The target is an autotransporter-associated beta strand repeat-containing protein from Phyllobacteriaceae.

Target sequence: IVNSGTIRAGAGADAIGWLPSVTPTTGVIRLELQDGSQIFGNVVANATATTDRLRLSGTGFSILDGSIGSAGQYRNFDIFEKTGSGTWALTADNTATTNWDIQQGTLQLGNGGTSGSIIGDVVNAGTLAFNRSDVLTYGGVISGTGTVSQIGSGTTILTGANN

Starting nanobody, numbered sequentially along the chain: QVQLQESGGGLVQAGGSLRLSCAASGSSFRNYNMGWYRQAPGKLRELVAAIKATGGIAYADSVKGRFTISRDNAKNTVYLQMNSLKAEDTAVYYCNALRILGSERYDYWGQGTQVTVSS

Modelled complex:
């Protein structure tokens, strides 16, 4: 599924759901969110799959305001990628462990406020940006050849074993 | 590098219970999807239960309602509580740790622990 428009579920329904297959290990969701993508309702991937992918792409600026994890909006994904030359700002404080592969462009934590964080490691070949107005402590390991930028007015404290 | 050590297997009568443990050594346990697989003689290895780093839990249909997977990230340990055991649950049970990041796949297996359910 590649989305650059609006997907909206009815009240209490999932916006995107994995349909059971005859073979319980075969249902895989690959979701790519491009510029202007908005999803209202939960996105529930296959809990038994190991390769459900959430990819943030495009060339502009976009905000992901839903949280990731089994209690969040984007559930049961395994692979998290940032691609494309644009920027995605994560504005939820994510408490589930997500490991991000930044292949191009910017993955931004926060958008000038006091929310937007991840738990987990980052392999970075683009830009990992911190854009918060408060103090944020990030404990994940950041690796790769890309840039780490502090662009917000606050302070970011890096405590992981970074290279 | 993750090393996995299963424990808790053994002989049990049908209807009984066992609790398997899998202790992980190495760093970054919280980043791994953890799972229990089993293999009976002459059968393919099959998923029993999984608990993802993101918190998602899955069970094979044959064990739903009887088995419970859990993890303790502070102790680097994953558990499988097996209740209402049946003869068809007899197998070697393997612990698995899986992490995919970028193009890298980190996939580790324990040596297995035998569970035998007698009638």
């Amino acid at each position: 599924i590649v989305n650059s428009g609006t997907i909206r579920a009815g009240a209490g329904a999932d916006a995107i759901g994995w349909l059971p297959s005859v073979t319980p290990t075969t249902g895989v969701i690959r979701l790519e969110l491009q510029d202007g993508s908005q999803i209202f309702g939960n996105v529930v991937a296959n809990a038994t799959a190991t390769t459900d992918r959430l990819r943030l792409s495009g060339t502009g600026f976009s905000i992901l305001d839903g949280s990731i994890g089994s209690a969040g909006q984007y559930r049961n994904f395994d692979i998290f990628e940032k691609t494309g030359s644009g920027t995605w700002a994560l504005t939820a404080d994510n408490t589930a462990t997500t490991n991000w592969d930044i292949q191009q462009g910017t993955l931004q934590l926060g958008n000038g406020g006091t929310s937007g964080s991840i738990i987990g490691d980052v392999v970075n070949a683009g830009t990992l940006a911190f854009n918060r107005s408060d103090v944020l402590t990030y404990g994940g390991v950041i690796s790769g050849t890309g840039t780490v930028s502090q662009i917000g007015s606050g302070t970011t404290i890096l405590t992981g074993a970074n290279n | 590098q993750v090393q996995l050590q299963e424990s808790g297997g053994g002989l049990v009568q049908a209807g009984g219970s066992l609790r398997l443990s899998c202790a992980a050594s190495g760093s970054s346990f919280r980043n791994y999807n953890m799972g229990w697989y089993r293999q009976a003689p002459g059968k393919l290895r099959e998923l029993v239960a999984a608990i993802k780093a993101t918190g998602g839990i899955a069970y094979a249909d044959s064990v739903k309602g009887r088995f419970t997977i859990s993890r303790d990230n502070a102790k680097n340990t994953v558990y499988l509580q097996m209740n209402s055991l049946k003869a068809e649950d007899t197998a070697v049970y393997y612990c698995n740790a899986l992490r995919i990041l970028g193009s890298e796949r980190y996939d580790y297996w324990g040596q297995g622990t035998q569970v035998t359910v007698s009638s």

All structures and binding effects here come from computation rather than measurement.

## Trial 1: CDR1 and CDR3

Q: The binder's Asn31 rests on target Asn99 and hydrogen-bonds to Asp121, while its Leu98 lies against target Thr50. What does Asn31Tyr + Leu98Asp do?

A: The pair is predicted to diminish binding, so the starting design remains the current lead. No reliable pose emerges. Losing the hydrogen bond or replacing a hydrophobic contact with a charge could be responsible.

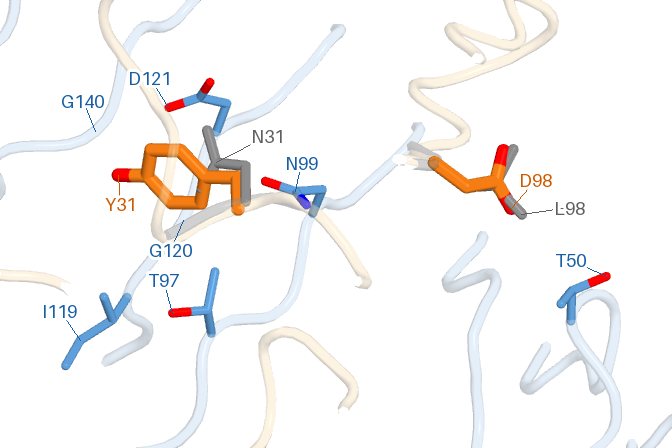
Asn31Tyr + Leu98Asp overlaid on the earlier pose near target Thr50, Asn99 and Asp121, with old side chains gray, new ones orange and target residues blue. The close-ups each come from a single predicted structure, whose polar contacts are dashed; some don't hold up in repeat predictions, and the text doesn't count them.

## Trial 2: Positions 30 and 100

Q: Binder Arg30 grazes the target around Thr97 and Gly120, and binder Ile100 sits on target Ile79. How does Arg30Phe + Ile100Pro fare?

A: It is expected to be a weaker binder and is dropped. Its placement is uncertain, but proline restricts the backbone and may distort CDR3.

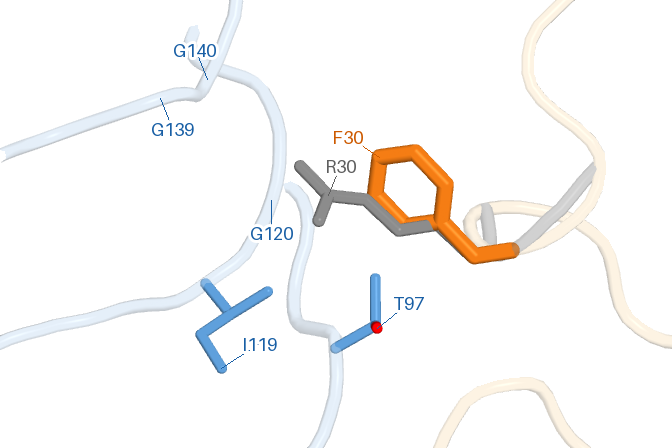
Arg30Phe overlaid on the earlier pose, near target Thr97, Ile119 and Gly120.

## Trial 3: Larger side chains

Q: What about Asn31Arg + Leu101Trp? Binder Asn31 bonds to target Asp121, and binder Leu101 nestles against target Asn99, Trp100, Asp101 and Val123.

A: This variant is predicted to bind more weakly, leaving the lead unchanged. It has no dependable pose; the larger side chains may crowd this patch.

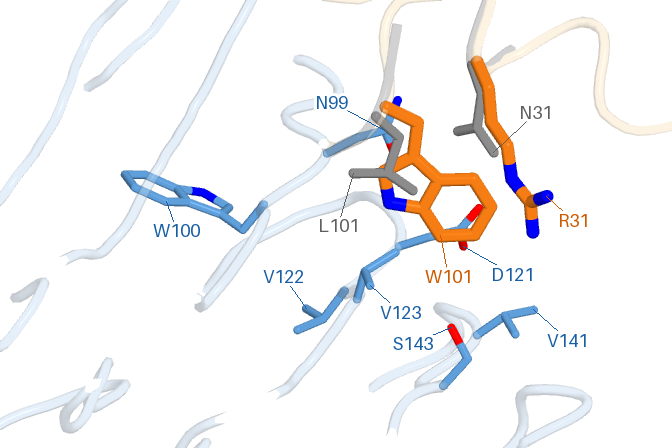
Asn31Arg + Leu101Trp with target Asn99, Trp100, Asp121 and Val123.

## Trial 4: Within CDR3

Q: Binder Leu98 contacts target Thr50, and binder Gly102 only brushes target Asp101. What follows from Leu98Asn + Gly102Arg?

A: These substitutions are predicted to impair binding and are not kept. The pose is unresolved. Either leucine's hydrophobic contact or glycine's flexibility could be missed.

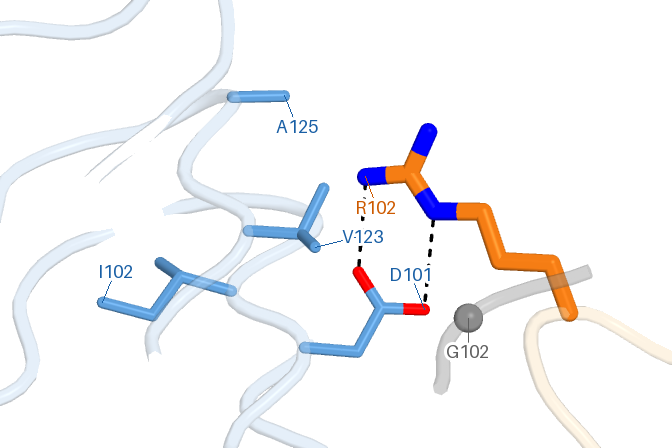
Gly102Arg near target Asp101 and Val123.

## Trial 5: CDR2 and CDR3

Q: Binder Ala53 touches target Thr97, and binder Leu101 covers the target patch around Trp100 and Val123. What does Ala53Tyr + Leu101Ile do?

A: The pair is predicted to improve binding and becomes the current lead. The pose shifts. Tyr53 lies along target Thr97, Thr98 and Asn99 and hydrogen-bonds to the backbone of Asp78 and Asn99, while Ile101 keeps only target Val123.

Binder Arg30 gains a salt bridge to target Asp121, though binder Asn33 loses its bond to target Asp78. The benefit may come from the tyrosine's reach or from the broader rearrangement.

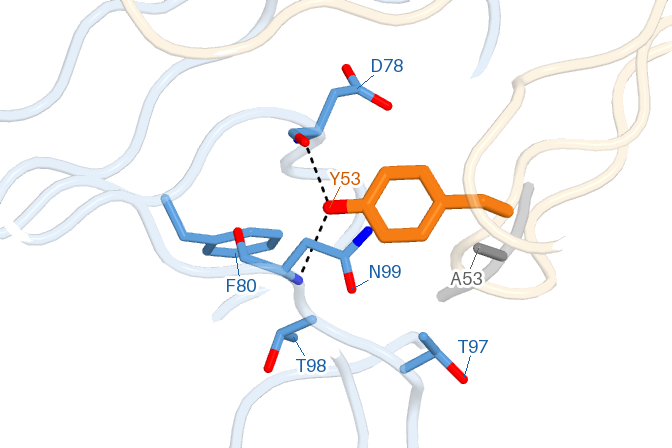
Ala53Tyr with target Asp78, Thr97, Thr98 and Asn99.

## Trial 6: Positions 30 and 100 again

Q: With binder Arg30 now paired with target Asp121 and binder Ile100 still on target Ile79, how does Arg30Ile + Ile100Tyr compare?

A: It is expected to be a much weaker binder, and the lead stands. No convincing pose is found. Isoleucine cannot form the salt bridge, and tyrosine may fit poorly at 100.

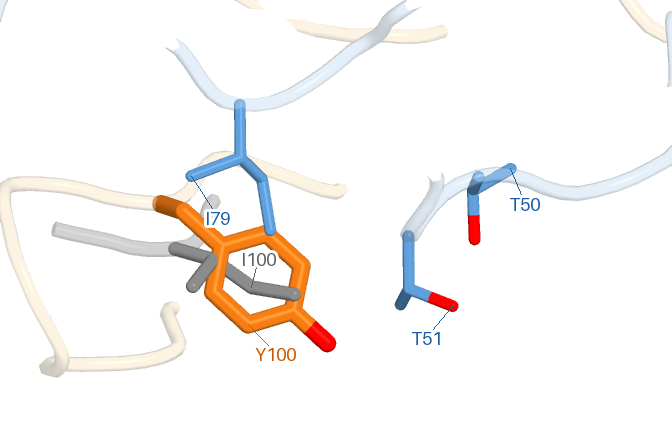
Ile100Tyr near target Thr50, Thr51 and Ile79.

## Trial 7: Across the CDRs

Q: Binder Tyr53 spans target Thr97 to Asn99 and bonds to Asp78, while binder Met34 and Arg99 make no lasting target contact. What comes of Met34Leu + Tyr53Ala + Arg99Tyr?

A: The combination is predicted to boost binding, and all three substitutions carry forward. Binder Tyr99 leans on target Asn99, Ala53 returns to target Thr97, and Leu34 makes no steady contact. Binder Asn33 regains its bond to target Asp78.

The tyrosine at 53 is therefore dispensable in this setting. The new ring at 99 may help, but its share cannot be separated.

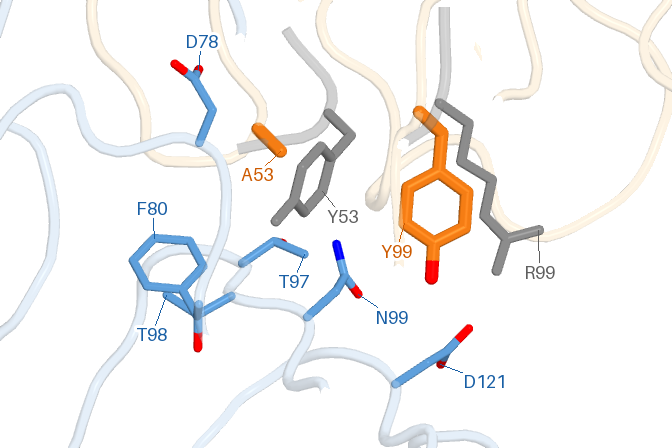
Tyr53Ala + Arg99Tyr with target Asp78, Thr97, Asn99 and Asp121.

## Trial 8: Adding charges

Q: Binder Thr54 rests on target Phe80 and shares a backbone hydrogen bond with Ser70, while binder Tyr99 meets target Asn99. What does Thr54Lys + Tyr99Asp do?

A: The variant is predicted to bind far more weakly and is discarded. It cannot be placed reliably. Lysine may not fit threonine's spot, and aspartate may be repelled by target Asp121.

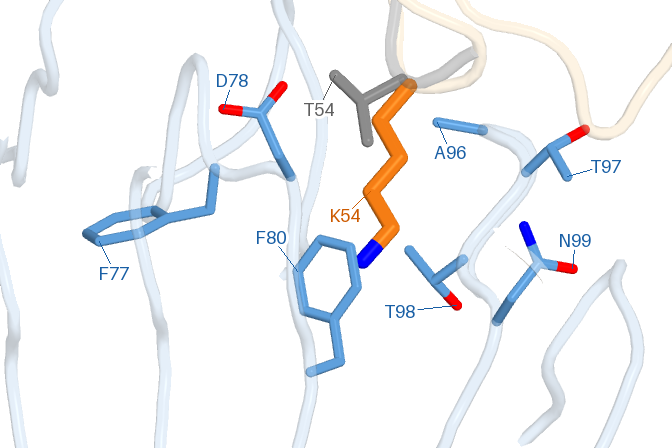
Thr54Lys overlaid on the earlier pose, near target Asp78, Phe80 and Thr97.

## Trial 9: Phenylalanines

Q: Binder Leu98 and Tyr99 lie against target Thr50 and Asn99, respectively. How does Leu98Phe + Tyr99Phe fare?

A: This pair is predicted to impair binding severely, so the lead holds. With no trustworthy pose, the cause is open: perhaps too much bulk at 98, perhaps the missing hydroxyl at 99.

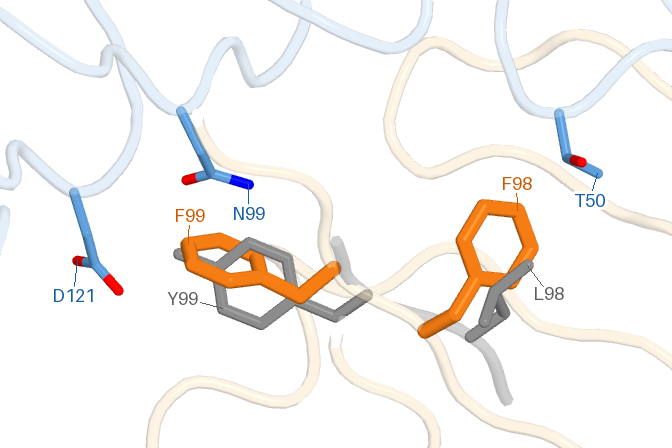
Leu98Phe + Tyr99Phe with target Thr50, Asn99 and Asp121.

## Trial 10: Late CDR3

Q: Neither Glu104 nor Tyr106 of the binder touches the target consistently. What is the effect of Glu104Thr + Tyr106Arg?

A: The result is expected to be a stronger binder and takes over as the current lead. Neither new residue makes steady contact, so any effect seems indirect. Binder Tyr99 gains a hydrogen bond to target Asp121, and binder Lys52 regains one to the backbone of target Ala47, while binder Asn33 loses target Asp78.

CDR3 may settle differently, or its added positive charge may suit a site containing several aspartates.

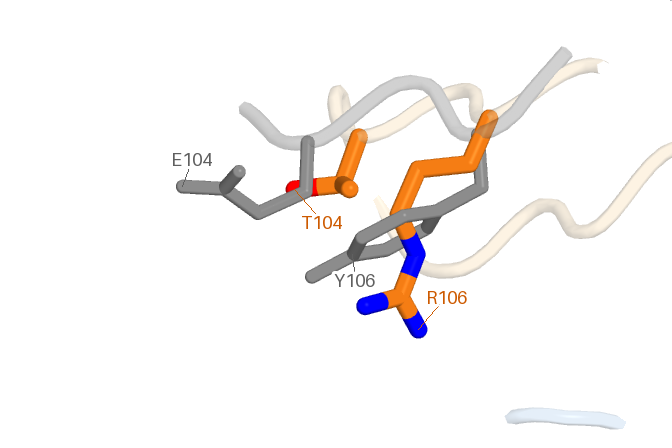
Glu104Thr + Tyr106Arg, with no target residue close enough to be drawn.

## Trial 11: Positions 99 and 100

Q: Binder Tyr99 bonds to target Asp121. Binder Ile100 now sits on target Thr50, its backbone bonding to target Asn99. What happens with Tyr99Trp + Ile100Leu?

A: The change is predicted to diminish binding sharply and is set aside. No clear pose results. Tryptophan lacks tyrosine's hydroxyl and leucine branches differently from isoleucine, so even similar residues may disturb this stretch.

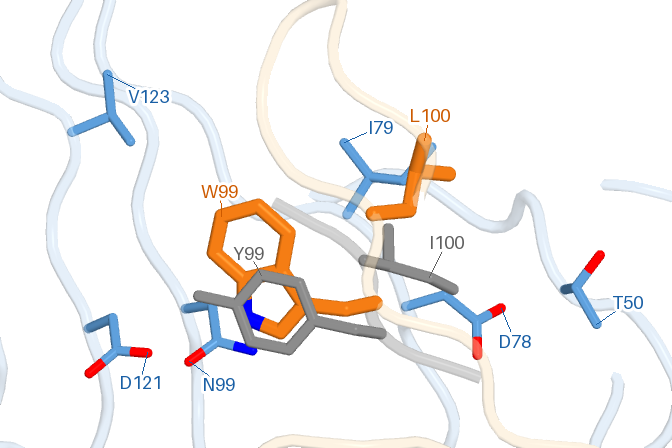
Tyr99Trp + Ile100Leu with target Thr50, Ile79, Asn99 and Asp121.

## Trial 12: Positions 31 and 105

Q: Binder Asn31 touches target Thr97 and bonds to Asp121, while binder Arg105 both contacts and hydrogen-bonds to target Thr50. What does Asn31Gly + Arg105Phe do?

A: It is predicted to bind more weakly, and the lead stays. Gly31 offers only a backbone bond to target Asn99, and Phe105 settles on target Ile79. Binder Lys52 also loses bonds to the backbone of target Asn46, Ala47 and Asn76. The new contacts apparently cannot replace the lost polar ones.

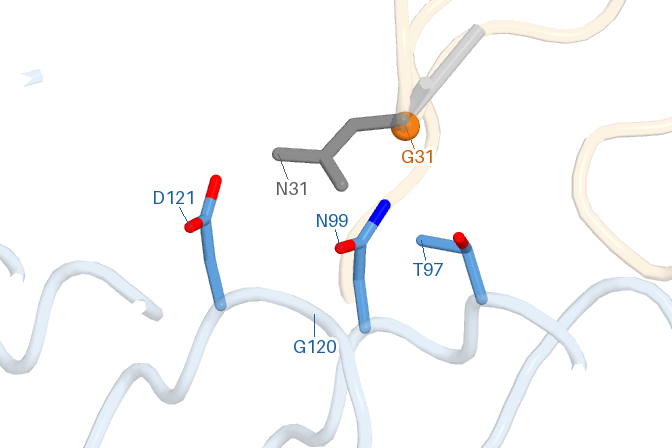
Asn31Gly with target Thr97, Asn99 and Asp121.

## Trial 13: Two reversions

Q: Binder Ile101 covers target Asn99, Trp100 and Asp121 through Val123, while binder Thr104 has no regular contact. How does Ile101Leu + Thr104Glu compare?

A: Predicted binding is about the same, and the lead is retained. Leu101 still reaches target Asn99, Trp100 and Val123, and Glu104 stays clear of the target. Either aliphatic residue seems workable at 101. This also hints that Arg106 matters more than Thr104 in trial 10, without isolating it.

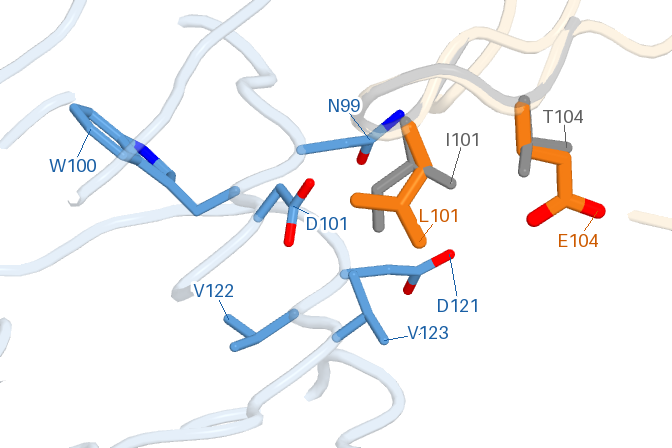
Ile101Leu + Thr104Glu with target Asn99, Trp100, Asp121 and Val123.

## Trial 14: Aromatic rings

Q: Binder Ile57 skims target Ala47, binder Ala58 rests on target Ala47 and Thr48, and binder Ile100 engages target Thr50 and Asn99. What about Ile57Trp + Ala58Tyr + Ile100His?

A: This is expected to be a far weaker binder and is not adopted. Trp57 still only skims target Ala47, Tyr58 keeps just target Thr48, and His100 moves to target Ile79. Binder Arg105 lets go of target Thr50, so losing the hold on that loop is a plausible cause.

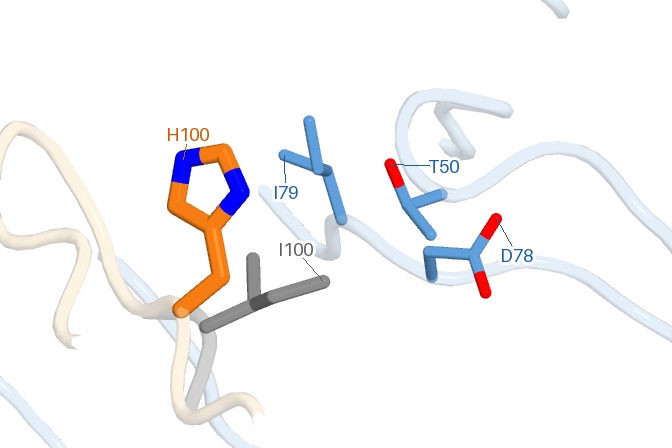
Ile100His with target Thr50, Asp78 and Ile79.

## Trial 15: Small side chains

Q: Binder Ser28 has no stable target contact, and binder Ala58 meets target Ala47 and Thr48. What does Ser28Gly + Ala58Ser do?

A: The pair is predicted to leave binding essentially unchanged and is not carried forward. Gly28 makes no steady contact, and Ser58 keeps target Thr48. Binder Ile100 and Arg105 lose their packing against target Thr50, but Arg105 keeps its hydrogen bonds, which may be enough.

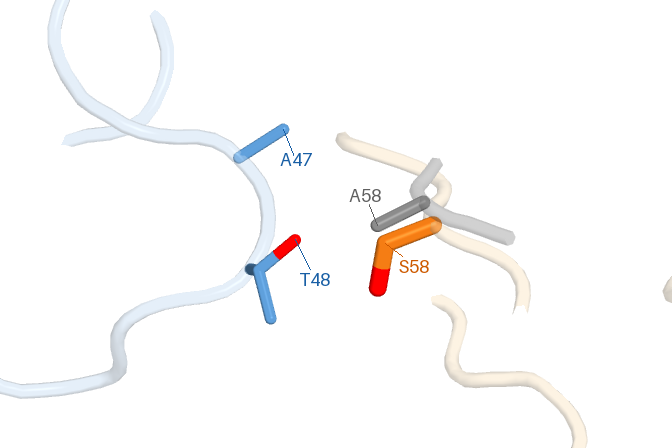
Ala58Ser with target Ala47 and Thr48.

## What this target wants

The best design is the lead from trial 10, carrying Met34Leu + Arg99Tyr + Leu101Ile + Glu104Thr + Tyr106Arg. It is predicted to bind far more tightly than the start, with moderate confidence in the modelled interface.

Final sequence: QVQLQESGGGLVQAGGSLRLSCAASGSSFRNYNLGWYRQAPGKLRELVAAIKATGGIAYADSVKGRFTISRDNAKNTVYLQMNSLKAEDTAVYYCNALYIIGSTRRDYWGQGTQVTVSS

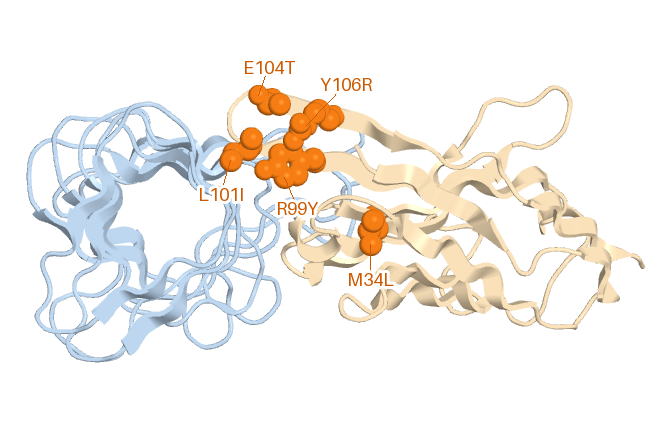
The final complex, with the target pale blue, the binder pale orange and side chains that differ from the start as orange spheres.

In CDR2, the modelled interface centres on Lys52, which forms a salt bridge with target Asp78 and bonds to the target backbone at Asn46, Ala47, Ala49 and Asn76, though it is never substituted. Around it, the predictions favor compact residues: Ala53 on target Thr97, Thr54 on target Phe80, and alanine or serine at 58.

They also favor hydrogen-bond donors facing target Asp121, supplied by binder Asn31 and Tyr99. Binder Leu98 and Ile100 provide aliphatic contact with target Thr50, and binder Arg105 adds hydrogen bonds there. Isoleucine or leucine at binder position 101 suits the patch around target Trp100 and Val123.

The predictions argue against replacing binder Asn31, Leu98 or Ile100, or giving up Tyr99, since every such variant fares worse. Each contains other substitutions too, so these are cautions about combinations, not proof about any single residue.